# Swapping side chains on a nanobody against a Lactobacillaceae receiver domain

A lone arginine stands out at this site, the only positively charged residue in a mostly helical patch of acidic, polar and greasy side chains. It belongs to our target, a cyclic-phosphate processing receiver domain-containing protein from Lactobacillaceae (the sequence may be just one domain of it). The structures here are computed, so every effect on binding is a prediction, not a measurement.

Target sequence: MKLFLDDLRNVPEGWELVNTVPELEEVFLKHKDQVTHISLDNSLGWNTPQGKTFVDDFIEHQWDVENIWLHSSDFMAVDYMKEQLDIARRGGVISENIKVQIKNYPEDYK

Starting nanobody: QVQLVESGGGLVQAEGSLRLSCLVSGDNFSRSLLGWYRQAPGKQREFVARIFGERIIKYADSVRGRFTISKDNSKKTLYLQMGSLQPEDTAVYYCRLISYYDYWGQGTQVTVSS

The predicted pose of the binder on its target:
Amino acid sequence: MKLFLDDLRNVPEGWELVNTVPELEEVFLKHKDQVTHISLDNSLGWNTPQGKTFVDDFIEHQWDVENIWLHSSDFMAVDYMKEQLDIARRGGVISENIKVQIKNYPEDYK
Amino acid sequence: QVQLVESGGGLVQAEGSLRLSCLVSGDNFSRSLLGWYRQAPGKQREFVARIFGERIIKYADSVRGRFTISKDNSKKTLYLQMGSLQPEDTAVYYCRLISYYDYWGQGTQVTVSS
């Protein structure tokens, strides 16, 4: 199961769209053993938590997933999310086996 | 370039208390994972406590309930409040910072007499 966090309605083939961080967390926790990929945008609208909030929660609860992808054009948010995930992995807070990658192109999802 | 300087070590009687400080220069202190390790004579260096962000804290079982890790982001200082000290706590205590790189301080001696 591959979860795509974005406020747009266009989702890559084979991915499940979630529009908000609370929705992502609900679906992720319900299907924890089946989720293999989470891909994050940061800007999700003016009245909802940004995608980096999911990264903060993921680290705080010490969750686990095989792949976290970052598909946001918000360069500062991507730097924050990647830095925090990298530190948490190296520090043993979350699994070092989690693959964190920046995936900004449609071909990355094929 | 990051430097870590420990202070606050010394000689204390059993059941006493000490507060260790680690001053960090350079790098992004508030976004880093910070920790304390210790090494007793003839033993391997062992984990004591770590903090990531404001609330993600872990202690070694041997110090749980007696030691408290904390930090002050504005002073770029990591603390270890050590209470109910025992002779077995005698060691050199090291500060560690994980950011882009992994950094260690040079250590501060804590000696607990009976």
């Amino acid at each position: 199961m591959k979860l795509f966090l974005d406020d747009l309605r266009n989702v890559p083939e084979g991915w499940e769209l979630v529009n908000t961080v609370p929705e992502l967390e609900e679906v992720f926790l319900k299907h924890k053993d089946q989720v293999t990929h989470i891909s994050l945008d940061n800007s999700l609208g003016w009245n909802t938590p940004q995608g980096k909030t999911f990264v903060d929660d993921f680290i705080e609860h010490q969750w686990d997933v095989e792949n976290i992808w970052l598909h946001s054009s918000d360069f500062m948010a991507v730097d924050y999310m990647k830095e925090q995930l990298d530190i948490a992995r190296r520090g043993g807070v979350i699994s070092e086996n989690i693959k964190v990658q920046i995936k900004n192109y449609p071909e990355d999802y094929k | 370039q990051v430097q870590l300087v420990e202070s606050g070590g010394g000689l204390v009687q059993a059941e006493g208390s000490l507060r260790l400080s680690c001053l960090v220069s350079g790098d992004n202190f508030s976004r880093s994972l910070l920790g304390w390790y210790r090494q007793a004579p003839g033993k391997q260096r062992e984990f004591v406590a770590r903090i990531f962000g404001e609330r993600i804290i872990k202690y070694a079982d041997s110090v749980r309930g007696r030691f408290t890790i904390s930090k002050d982001n504005s002073k770029k200082t990591l603390y270890l409040q050590m209470g109910s000290l025992q002779p077995e706590d005698t060691a050199v205590y090291y500060c560690r910072l994980i950011s882009y790189y992994d950094y260690w301080g040079q250590g501060t001696q804590v000696t607990v007499s009976s």

Numbering runs sequentially along each chain, with no antibody scheme. At the start, the binder's CDR1 meets target Y80, E83, Q84 and G91. Its CDR2 covers target I59, E60, Q84, I87 and A88, and its CDR3 lies against that arginine, R90.

All swaps are on the binder. Each candidate is made from and compared with the baseline, the best design so far, and its swaps carry forward only if it becomes the new baseline.

1. Q: What does I56V/Y100R do? A: It is expected to enhance affinity, and becomes the baseline. In CDR2, the smaller V56 keeps contact with target E60 but lets go of I59. In CDR3, Y100's backbone hydrogen bond to target R90 gives way to salt bridges from R100 to D79 and E83, while binder R31 loses its own bridge to E83. Arginine plausibly suits these acids, though neither swap is tested alone.

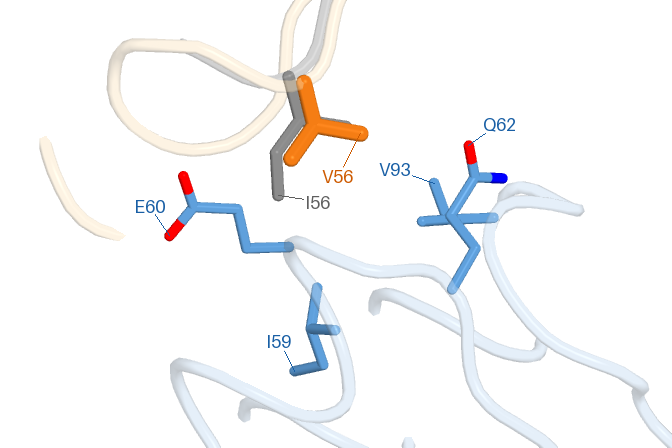
I56V near target I59, E60, Q62 and V93, with the old side chain gray, the new one orange and target residues blue. Each close-up shows one of several predicted models, with close polar atoms joined by dashes; some don't hold up in repeat predictions, and the text doesn't count them.

2. Q: How does R31L fare in CDR1? A: This swap is predicted to strengthen binding and joins the baseline. R31 lay against target Y80 and made a backbone hydrogen bond to Q84; leucine nestles against both. With the arginine's salt bridge already gone, a compact hydrophobic group may fit better. Binder V56 also picks up target Q62, while R100 now only grazes D79, E83 and R90.

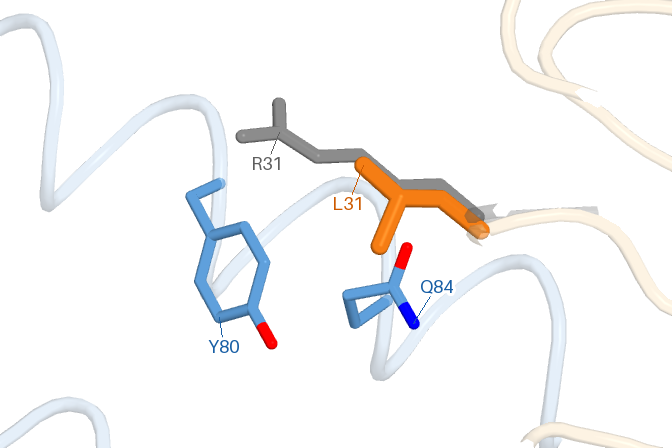
R31L beside target Y80 and Q84.

3. Q: What about S99T/R100D in CDR3? A: The pair is expected to hurt badly. S99's backbone hydrogen bond to target R90 disappears, leaving T99 just brushing I87 and R90. D100 hardly reaches R90 and brings negative charge toward target D79 and E83. Either the missing bond or repulsion could be responsible.

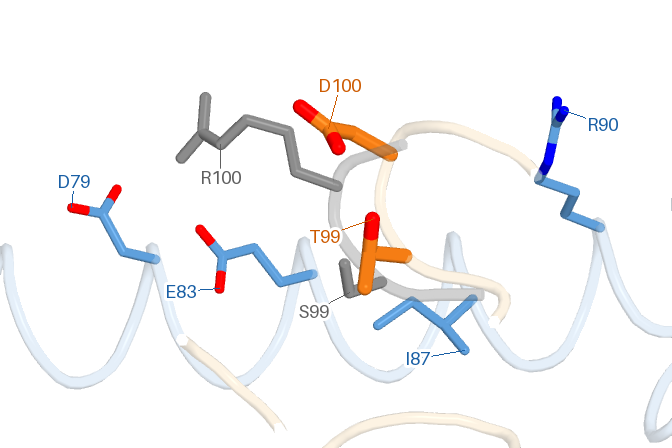
S99T/R100D with target D79, E83, I87 and R90.

4. Q: What happens with G53R in CDR2? A: Binding is predicted to weaken. The glycine had no lasting contact, whereas R53 forms a salt bridge with target D56 and hydrogen bonds to Y80 and Q84. Binder V56 gains target V93 too. These attractive-looking contacts do not explain the loss.

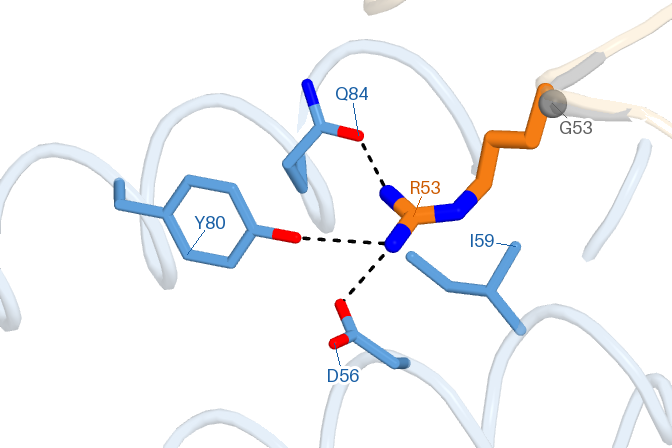
G53R among target D56, I59, Y80 and Q84.

5. Q: Where does I98L/S99N leave things? A: Predicted affinity is essentially unchanged, so the baseline stays. L98 rests on target R90, which I98 only skimmed. N99 keeps the backbone hydrogen bond to R90, and binder R100 adds one. A bond made through the backbone can survive a change of side chain, which may explain the tolerance.

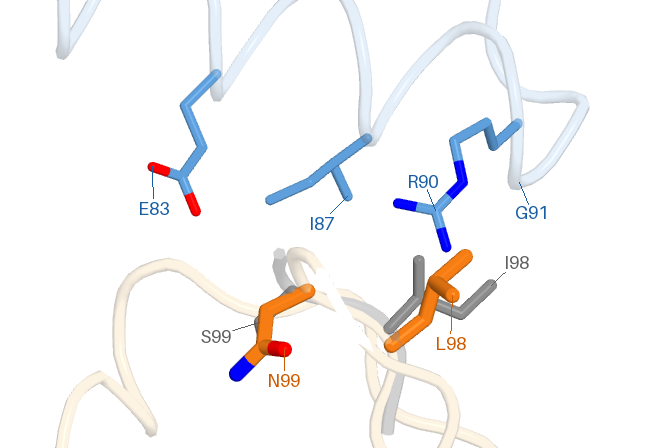
I98L/S99N near target E83, I87, R90 and G91.

6. Q: How does L33R/R100D turn out? A: It is expected to reduce affinity sharply, and the binder cannot be placed reliably. In the baseline, CDR1's L33 lies on target G91, where the absence of a side chain lets a nonpolar group approach closely. Arginine may be too long and polar there, but the accompanying charge reversal at 100 prevents assigning blame.

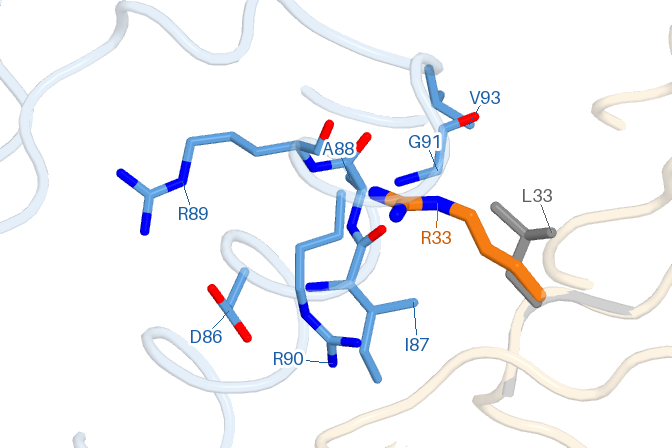
L33R laid onto the baseline pose, near target I87, R90, G91 and V93.

7. Q: What follows from F52E/Y101S? A: Much weaker binding is predicted, with no dependable docking position. CDR2's F52 had covered the hydrophobic patch of target I59, I87, A88 and V93, where a charged glutamate would probably be costly to bury. CDR3's Y101 had only brushed target R90, although its replacement may also contribute.

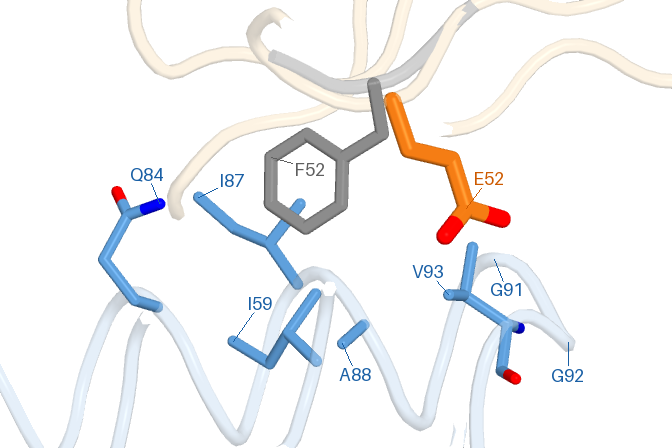
F52E laid onto the baseline pose, facing target I59, I87, A88 and V93.

8. Q: What is the effect of L33Y? A: Affinity is expected to fall steeply. The binder shifts: instead of meeting target G91, Y33 lies against M76, D79, Y80 and E83 and hydrogen bonds to D79's backbone. Binder L31 loses target Y80. The ring may be too bulky for leucine's spot.

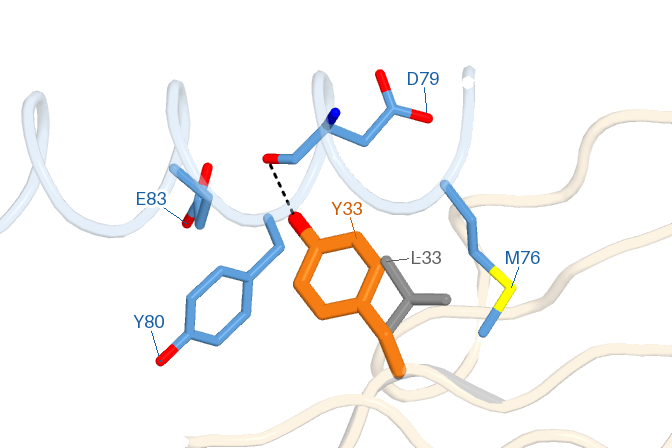
L33Y with target M76, D79, Y80 and E83, the old binder laid onto the new pose.

9. Q: And L33N? A: This is also expected to hurt severely, and no trustworthy arrangement emerges. Asparagine is close to leucine in size but polar, so bulk cannot be the whole story. The surface at target G91 seems to favor a side chain both modest and nonpolar.

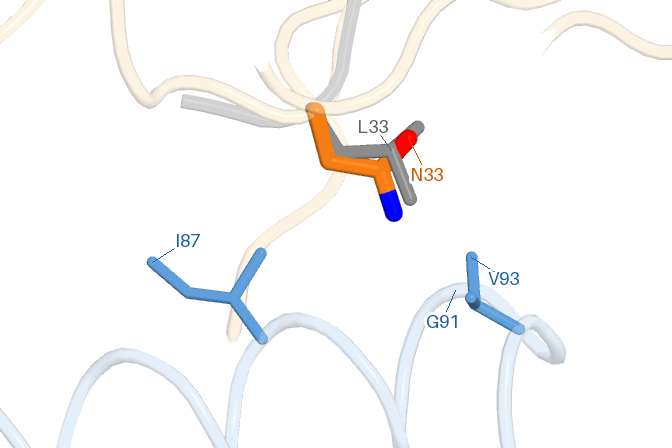
L33N laid onto the baseline pose, beside target I87, G91 and V93.

10. Q: What does F52Y/R55F bring to CDR2? A: Together they are predicted to weaken binding. Y52 keeps target I59 and I87 and hydrogen bonds to Q84, but gives up A88 and V93. F55 cannot replace R55's salt bridge with target E60. The new hydrogen bond apparently does not cover these losses.

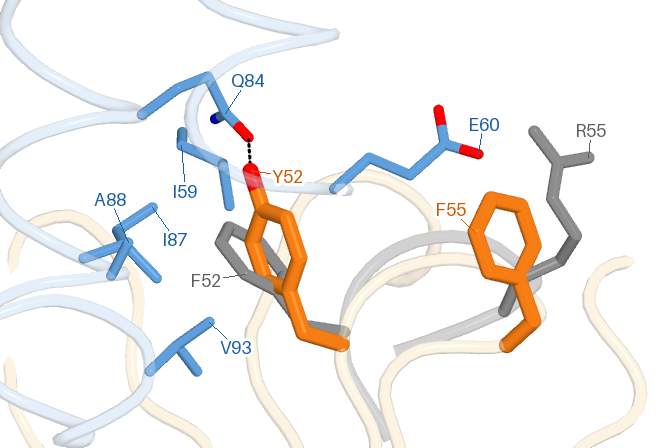
F52Y/R55F with target I59, E60, Q84, I87, A88 and V93.

11. Q: How does L31F/R100S compare? A: Lower affinity is expected. F31 stays against target Y80, but trades leucine's snug contact with Q84 for a backbone hydrogen bond. S100 hydrogen bonds to target E83, which R100 only grazed. Losing positive charge near the acids could matter, though the contacts offer no clear explanation.

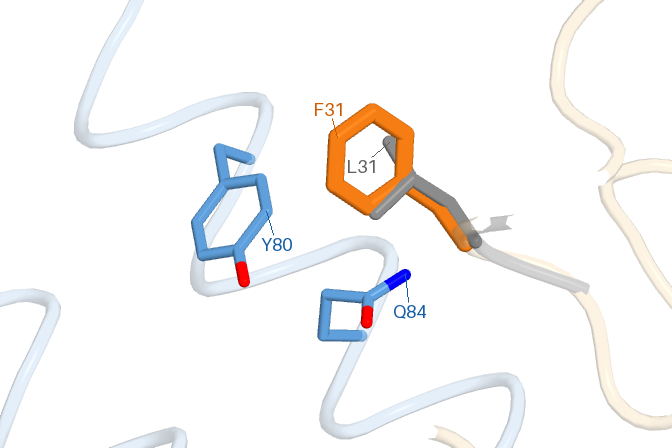
L31F beside target Y80 and Q84.

12. Q: What comes of R50Y/Y101D? A: The combination is predicted to weaken binding greatly, and the binder docks differently. CDR2's R50 had rested on target V93; Y50 instead meets F75, M76 and D79, hydrogen bonding to the last. Position 101 drifts from target R90 to faint contact with target K52. Fresh contacts in another pose need not make up for the old interface.

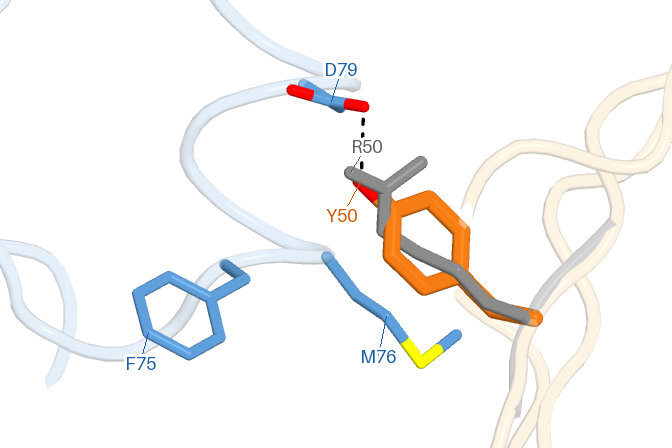
R50Y with target F75, M76 and D79, the old binder laid onto the new pose.

13. Q: What does V56Y do? A: It is expected to reduce affinity drastically, leaving the binder's placement uncertain. The valine had tucked against target E60 and Q62. Since the starting isoleucine also fitted here, the likely problem is the size of the aromatic ring.

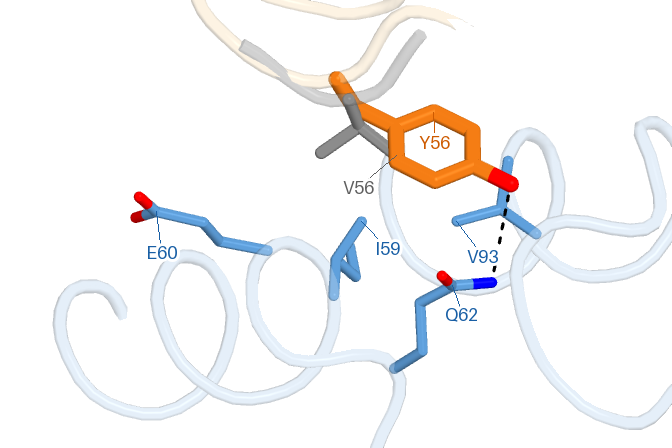
V56Y near target I59, E60, Q62 and V93.

14. Q: How does F52W/R55N perform? A: A large drop in affinity is predicted. W52 keeps phenylalanine's partners and adds target Q84, but N55 forfeits the E60 salt bridge. Elsewhere, binder L33, I98 and R100 gain contacts, while L31 loses target Y80 and V56 loses Q62. The larger ring may unsettle its neighbors, or the lost charge may dominate.

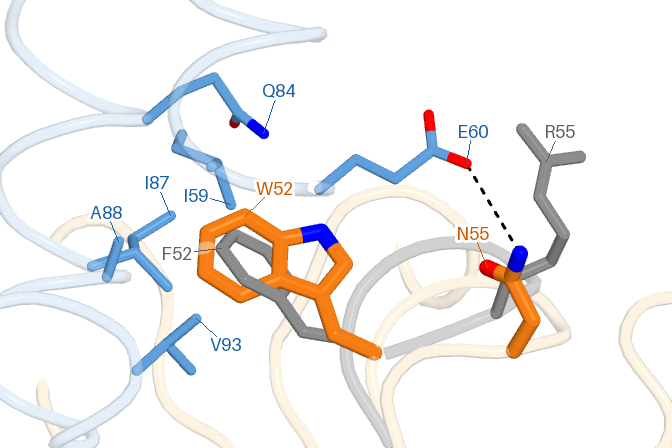
F52W/R55N with target I59, E60, Q84, I87, A88 and V93.

15. Q: What about L31I/R50D? A: These swaps are expected to hurt, and the binder adopts another orientation. I31 holds no lasting contact, where leucine had target Y80 and Q84. Position 50 leaves target V93 for M76, putting its new negative charge near D79. Both replacements of R50 accompany a changed pose, though neither is tested alone.

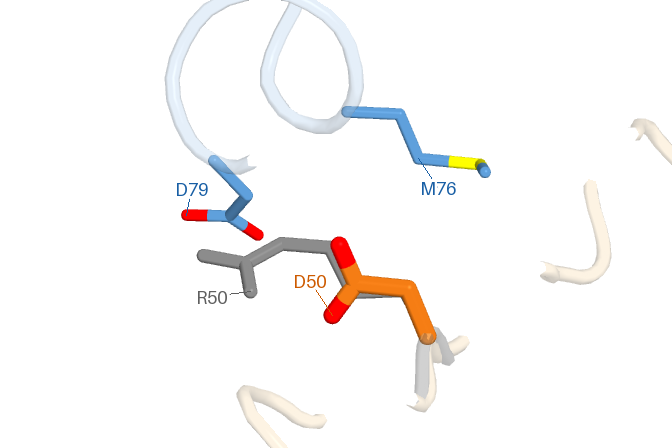
R50D with target M76 and D79, the old binder laid onto the new pose.

16. Q: What is the result of G53R/Y101G? A: The pair is expected to help, and becomes the baseline. R53 again bridges to target D56 and hydrogen bonds to Y80 and Q84. G101, like the tyrosine, scarcely meets target R90, but neighboring R100 now lies against E83. Since G53R alone was predicted to hurt, Y101G makes the difference in this background, perhaps by letting CDR3 settle. Its effect without R53 is unknown.

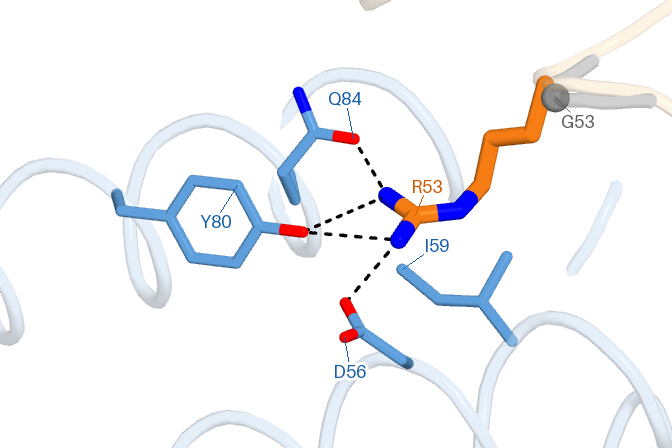
G53R among target D56, I59, Y80 and Q84.

17. Q: How does R55K/V56I fare? A: Little change in affinity is expected, and the baseline stands. K55 stays positive but loses the salt bridge with target E60. I56 keeps target E60 and V93 and exchanges Q62 for I59, while binder I98 gains target I87. The gains and losses may offset each other.

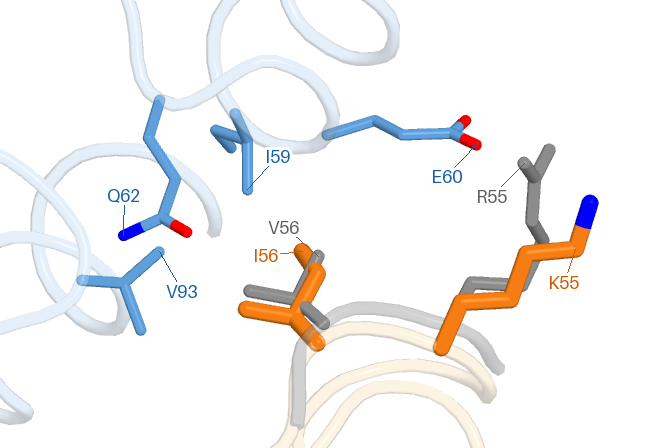
R55K/V56I near target I59, E60, Q62 and V93.

The best design is candidate 16, which carries R31L/G53R/I56V/Y100R/Y101G. It is predicted to bind far more strongly than the start, with a confidently modeled interface.

Final nanobody: QVQLVESGGGLVQAEGSLRLSCLVSGDNFSLSLLGWYRQAPGKQREFVARIFRERVIKYADSVRGRFTISKDNSKKTLYLQMGSLQPEDTAVYYCRLISRGDYWGQGTQVTVSS

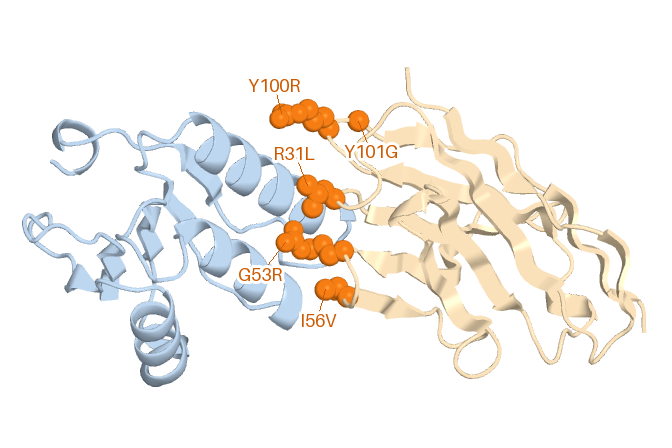
The final complex, with the target pale blue, the binder pale orange and side chains that differ from the start as orange spheres.

So what does this target want? The predictions favor a hydrophobic center: binder F52 over target I59, I87, A88 and V93, with L33 on G91 and L31 against Y80 and Q84. Binder position 56 suits valine or isoleucine beside target E60, and position 99 supplies a backbone hydrogen bond to target R90.

Around that center, they favor arginines: binder R55 for target E60, R100 for D79 and E83, and R53 for D56, the last only alongside G101. Binder R50 rests on target V93 and hydrogen bonds to the backbone of G91 and G92.

The clearest things to avoid are tyrosine or asparagine at binder position 33 and tyrosine at 56. Acids at 50, 52 or 100 and larger rings at 52 also look unfavorable, though that evidence comes only from paired swaps.